Designing a minibinder against Legionella VirK

The target is VirK, a protein from Legionella, or possibly one domain of it. Its sequence is: MKKMFLAVFTLCSFTAQAAVELNTFQNIVDAIAEGKRITFVINLKKCTSEMPLNSAIVSVTPNAVMVIGDSRVTASDRHFTLDDPLARGTPMFDYSKFNLDSEGDASIKTTVLNASSYERLGSYQMNCKLGDGFKVFG

The site combines strand residues K109, V112 and L121 to Y124 with loop residues E50 to L53, D84 to R88 and R120.

The starting binder is a helical protein of 94 residues: SSRQERFMARLKAQLRIIAERFEKQFKASGGDPEEERELAAYAAMMAYNLFKEELEEFGIEDEDYIEEAEEWMKEFMAALYKADFDKLFELLDQ

All structures and effects on binding described here come from computer prediction, not from laboratory tests. Each variant is made from the running best and compared with it, and every substitution is in the binder.

How does predicted affinity change with E38F, K52R and E53R, all in helix 2? It falls sharply, and the starting design remains the running best. Binder E38 has no steady contact, but K52 forms a salt bridge with target E50, and E53 pairs with target K109 and R120 and hydrogen-bonds to S123. The variant cannot be placed reliably, so its contacts are unknown. Arginine at 53 plausibly repels the basic pair, though the other substitutions may contribute.

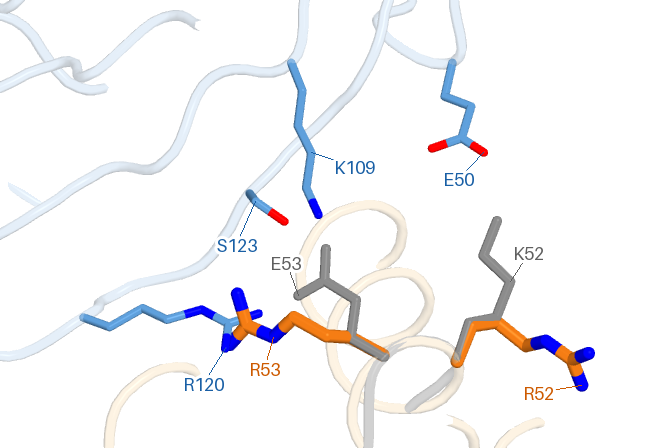
E53R and K52R are overlaid on the earlier pose near target E50, K109, R120 and S123, with old side chains gray, new ones orange and target residues blue. In every panel, a dashed line is a polar contact in that particular model; the discussion ignores those that don't recur across predictions.

Does binding get worse or better with N49G and E54A in helix 2? Better, the prediction says, and this becomes the running best. Binder N49 hydrogen-bonds to target E50 and the S123 backbone, whereas glycine only grazes S123. Position 54 loses a marginal contact with target R120. Binder Y42 leaves target M51, but M46 now reaches target Y124, and Y48 settles against target E50 and M51. Removing the side chain at 49 may let the helix sit closer, although neither substitution is tested alone.

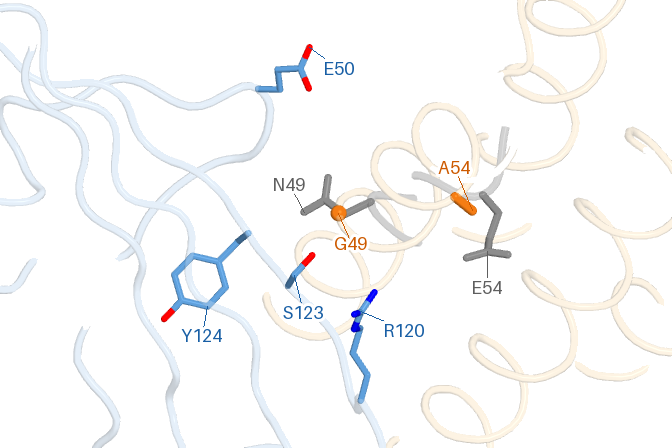
N49G and E54A are shown with target E50, R120, S123 and Y124.

After Y42F and L50M in helix 2, how well does the binder bind? Far less well, by prediction, so neither is kept. Binder Y42 hydrogen-bonds to target D84 and rests against D84, P85 and L86. Phenylalanine lacks the hydroxyl and retains only P85. Methionine at 50 covers target R120 and G122 just as leucine does, so the tyrosine's loss is the likelier cause. The bridge from binder K52 to target E50 also disappears.

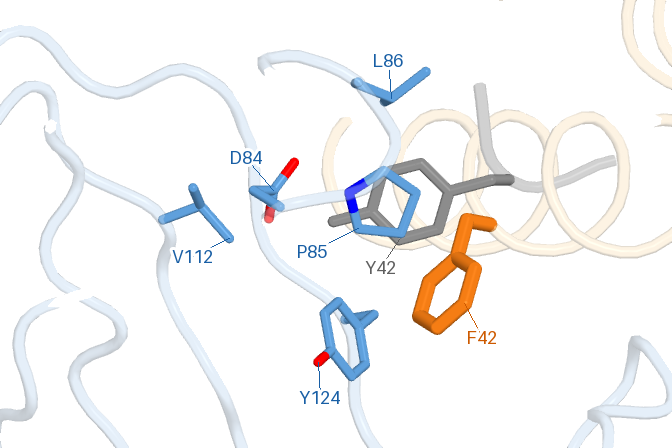
Y42F is shown with target D84, P85 and L86.

Do R21A in helix 1 and E53D in helix 2 help or harm binding? They are predicted to help, and both enter the running best. Binder R21 lies against target L86 and L121, which alanine scarcely reaches. Aspartate at 53 gives up packing against target K109 but keeps the salt bridges to K109 and R120 and the hydrogen bond to S123. The backbone of binder G49 now also bonds to S123, and L39 meets target L86. The shorter acid may allow a snugger fit.

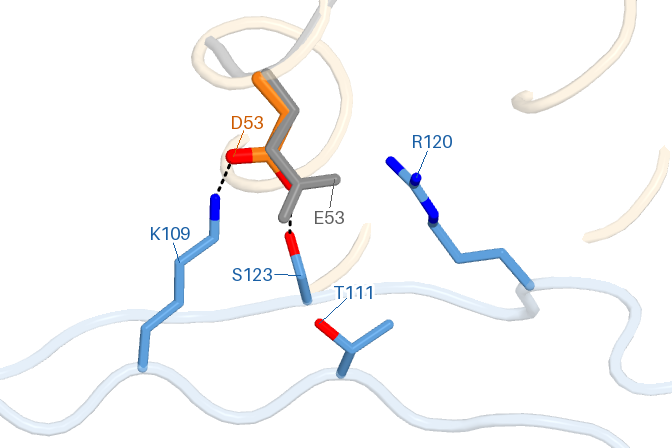
E53D is shown with target K109, R120 and S123.

Would passing over M46E, K52R and D53M in helix 2 mean missing a better binder? No, predicted binding declines steeply, and the running best stands. Binder M46 sits on target V112, L121, G122 and Y124, a largely nonpolar patch where a carboxylate would probably be costly to bury. Methionine at 53 cannot form salt bridges, while arginine at 52 keeps the charge facing target E50. No dependable pose emerges to tell these effects apart.

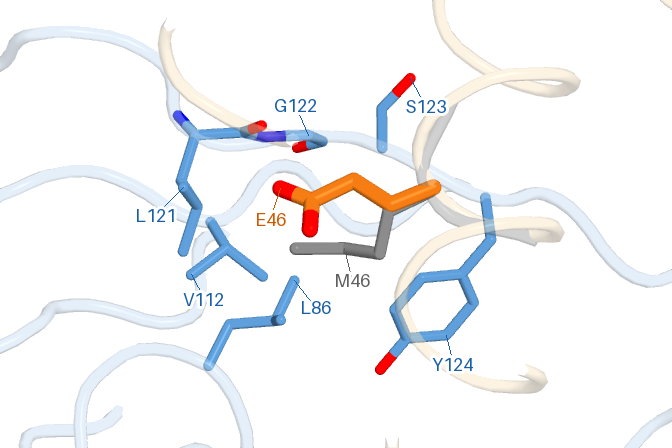
M46E is overlaid on the earlier pose near target V112, L121, G122 and Y124.

Do I18L in helix 1 and M46L in helix 2 weaken binding? No, predicted binding looks unaffected, and the running best is unchanged. Binder I18 rests on target L121, while leucine there only brushes L86 and L121. Leucine at 46 trades target V112 for S123 and keeps L121, G122 and Y124, suggesting that either nonpolar side chain can cover this patch.

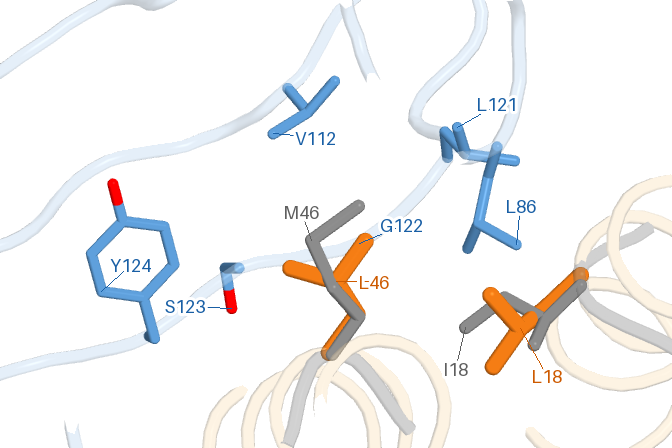
M46L and I18L are shown with target L86, V112 and L121 to Y124.

What happens to predicted affinity when M46L is paired with L80I in helix 3? It holds steady, and the variant is set aside. Binder position 80 has no lasting target contact with either side chain, and L46 again spans target L121 to Y124. This supports reading M46L as an even exchange.

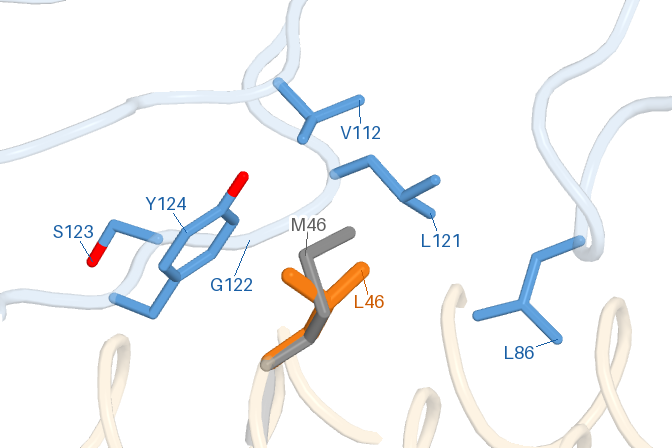
M46L is shown with target V112 and L121 to Y124.

Is binding worse or better with Y42I and M46H in helix 2? Much worse, most likely, and both are discarded. Isoleucine at 42 still touches target P85 and L86 but cannot hydrogen-bond to D84. Histidine at 46 takes up a bond to D84 and contacts target L86, L121 and G122, leaving V112 and Y124. Binder D53 also loses its bridge to target R120. The histidine's bond apparently cannot make up for the lost tyrosine and altered packing.

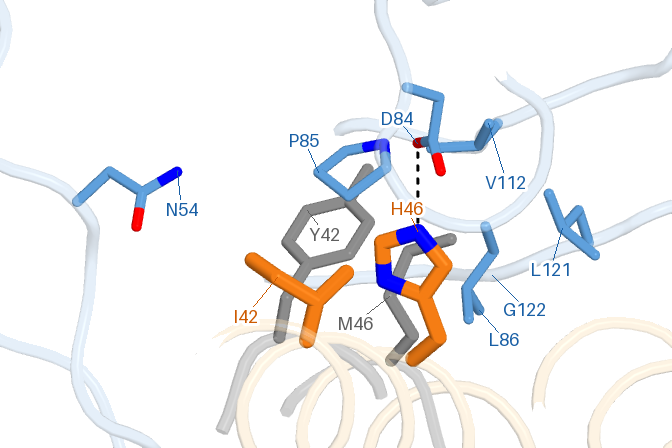
M46H and Y42I are shown with target D84, P85, L86, V112, L121 and G122.

How well does the binder bind after Q25V in helix 1 and D53S in helix 2? Probably less well than before, so the running best stays. Binder Q25 touches target L86 and R88, whereas valine reaches only L86. Serine at 53 hydrogen-bonds to target K109 but gives up the salt bridges, and both it and binder G49 lose their bonds to target S123. A neutral hydroxyl seems a poor stand-in for the acid.

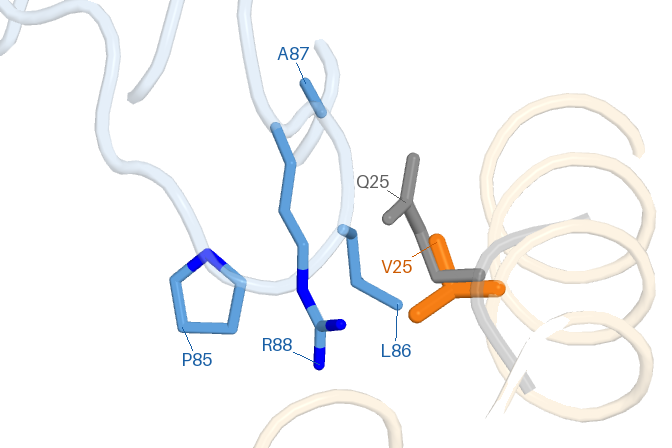
Q25V is shown with target L86 and R88.

Do I18V in helix 1 and M77Q in helix 3 help or harm? They harm predicted binding and are not retained. The smaller valine at 18 draws back from target L121. Binder M77 lies against target M51, but polar glutamine makes no steady contact. Binder Y48 also leaves M51, and K52 loses its bridge to target E50. Binder Y81 moves onto M51, yet seemingly does not compensate.

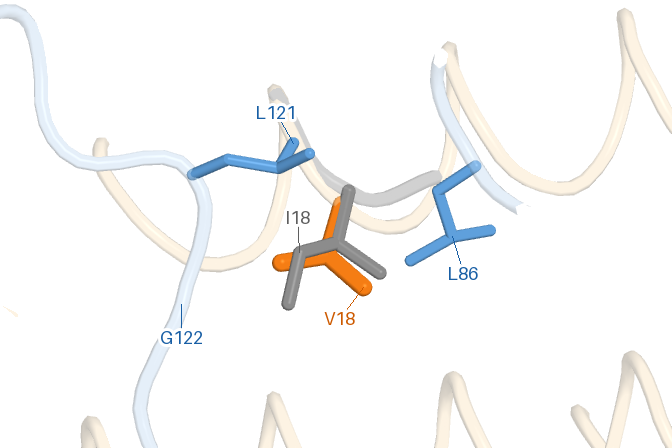
I18V is shown with target L86, L121 and G122.

Would passing over A21H in helix 1 with M46L mean missing a better binder? No, it is predicted to bind about the same, and the running best holds. Histidine at 21 packs against target L86 and L121 and hydrogen-bonds to the L86 backbone, well beyond alanine's light touch. Binder L46 sits as in the earlier variants. The contacts do not explain why the extra interactions bring no gain.

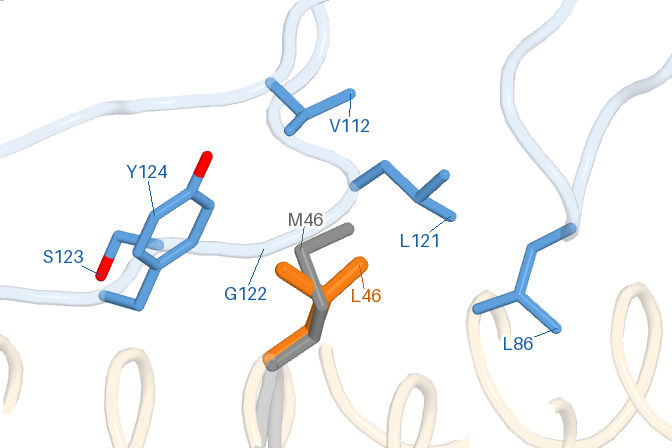
M46L is shown with target L86, V112 and L121 to Y124.

Does Q14R in helix 1, together with M46L, weaken binding? No, modelled binding is about level, and neither is adopted. Binder Q14 just grazes target R120, and arginine brings a like charge close to it. Binder L46 makes its usual contacts. Any repulsion appears small, perhaps because both arginines are flexible.

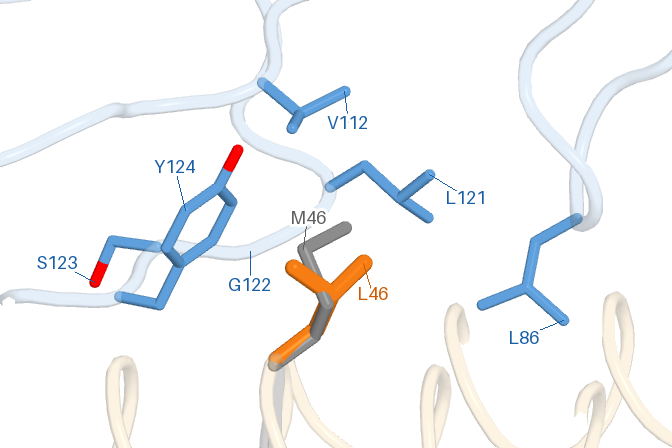
M46L is shown with target V112 and L121 to Y124.

How does predicted affinity respond to I17F in helix 1 and D53E in helix 2? It falls, leaving the running best in place. Phenylalanine at 17 contacts target E119, as isoleucine does. Glutamate at 53 keeps the salt bridges and regains packing on target K109, but binder G49 loses its backbone bond to target S123. That bond appeared when aspartate came in, so side-chain length may matter as well as charge.

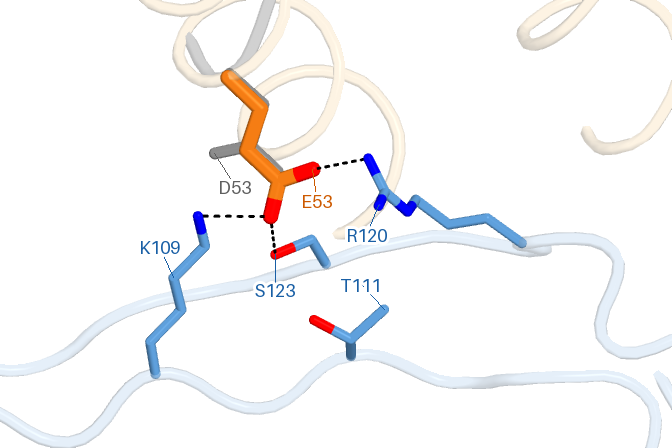
D53E is shown with target K109, R120 and S123.

Does binding get worse or better with Q14W and I17T in helix 1, plus M46L? Better, as predicted, and all three join the running best. Tryptophan at 14 packs against target R120, where an aromatic face suits the flat, positive guanidinium group. Threonine at 17 leaves target E119 and only skims L121, and binder I18 loses its contact with L121. L46 covers target L121 to Y124 as before. Since earlier M46L variants were neutral, the gain probably involves helix 1, with tryptophan the more obvious candidate.

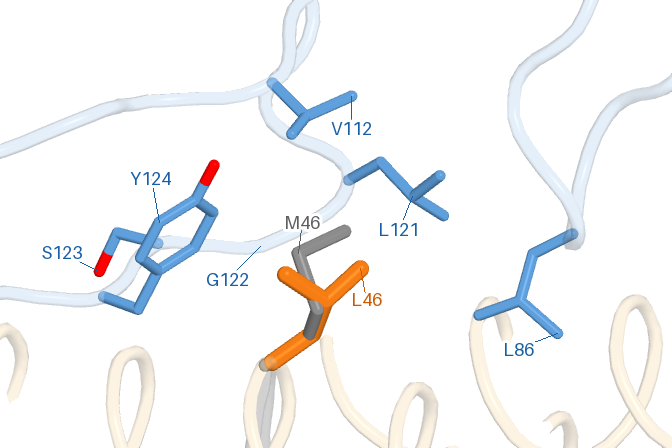
M46L is shown with target V112 and L121 to Y124.

After Q25W in helix 1 and L50I and D53N in helix 2, how well does the binder bind? Probably less well, so none is carried forward. Tryptophan at 25 keeps target L86 and R88 and adds a hydrogen bond to the L86 backbone, but binder F22 and A43 lose L86. Isoleucine at 50 preserves leucine's contacts. Asparagine at 53 hydrogen-bonds to target K109 and S123 without salt bridges, and binder G49 loses its bond to S123. The missing charge, the bulky ring or both could be responsible.

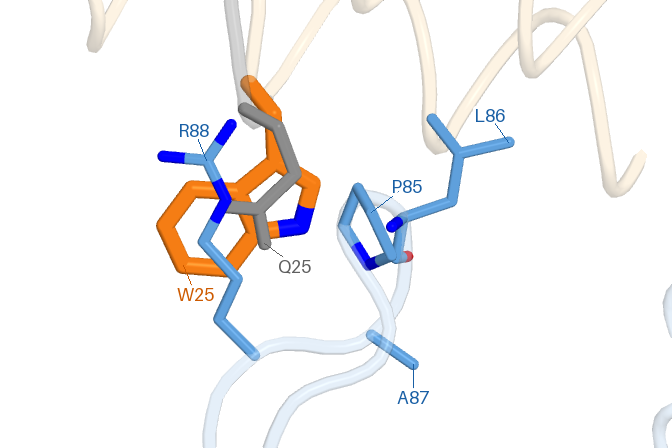
Q25W is shown with target P85, L86, A87 and R88.

Do W14R, T17I and F26I, all in helix 1, help or harm? They are predicted to harm, and the running best is retained. Arginine at 14 replaces tryptophan's packing on target R120 with a nearby like charge. Isoleucine at 17 returns to target E119, and binder I18 regains target L121. Position 26 makes no steady target contact either way. The decline fits a benefit from W14, T17 or both, though F26I could also affect the binder's fold.

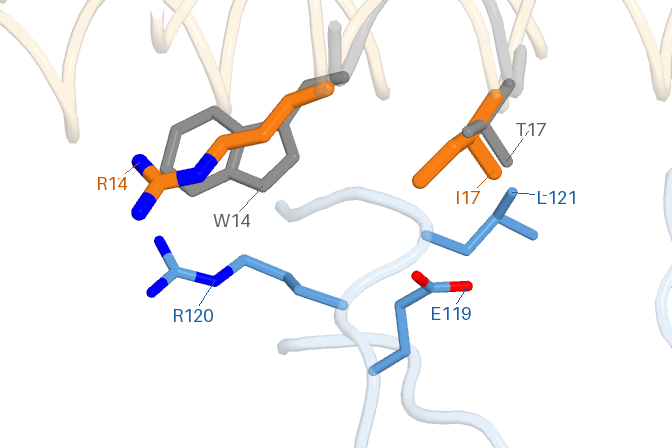
T17I and W14R are shown with target E119, R120 and L121.

The best design overall carries Q14W, I17T, R21A, M46L, N49G, E53D and E54A. It has a confidently modelled interface and is predicted to bind far better than the start: SSRQERFMARLKAWLRTIAEAFEKQFKASGGDPEEERELAAYAAMLAYGLFKDALEEFGIEDEDYIEEAEEWMKEFMAALYKADFDKLFELLDQ

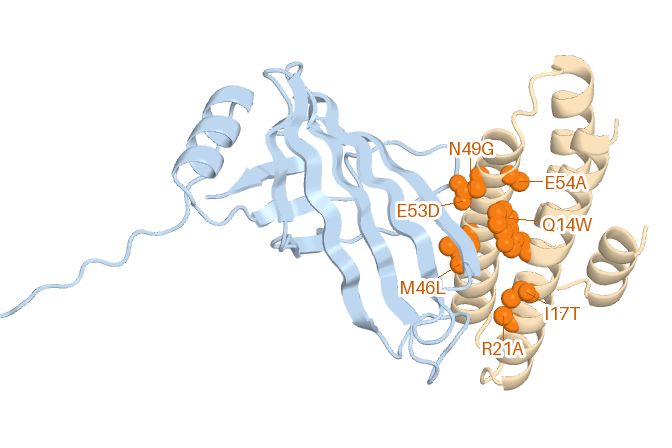
The final complex shows the target in pale blue, the binder in pale orange and side chains that differ from the start as orange spheres.

The predictions favor an interface carried by binder helix 2. Position 42 prefers tyrosine, which bonds to target D84 and packs along P85 and L86. Position 46 suits methionine or leucine against the target's L121 to Y124 strand. Glycine at 49 lets the backbone bond to target S123, and aspartate at 53 pairs with target K109 and R120. Around these, binder K52 bridges to target E50, M45, Y48 and M77 surround target M51, and helix 1 supplies F22 and Q25 at target L86 and W14 at target R120.

The predictions argue against removing the tyrosine at 42, putting a charged or polar residue at 46, or making 53 neutral or positive. Added bulk at 21 or 25 brings no evident gain, even with a new hydrogen bond. Because every variant combines substitutions, these preferences remain inferences from recurring patterns.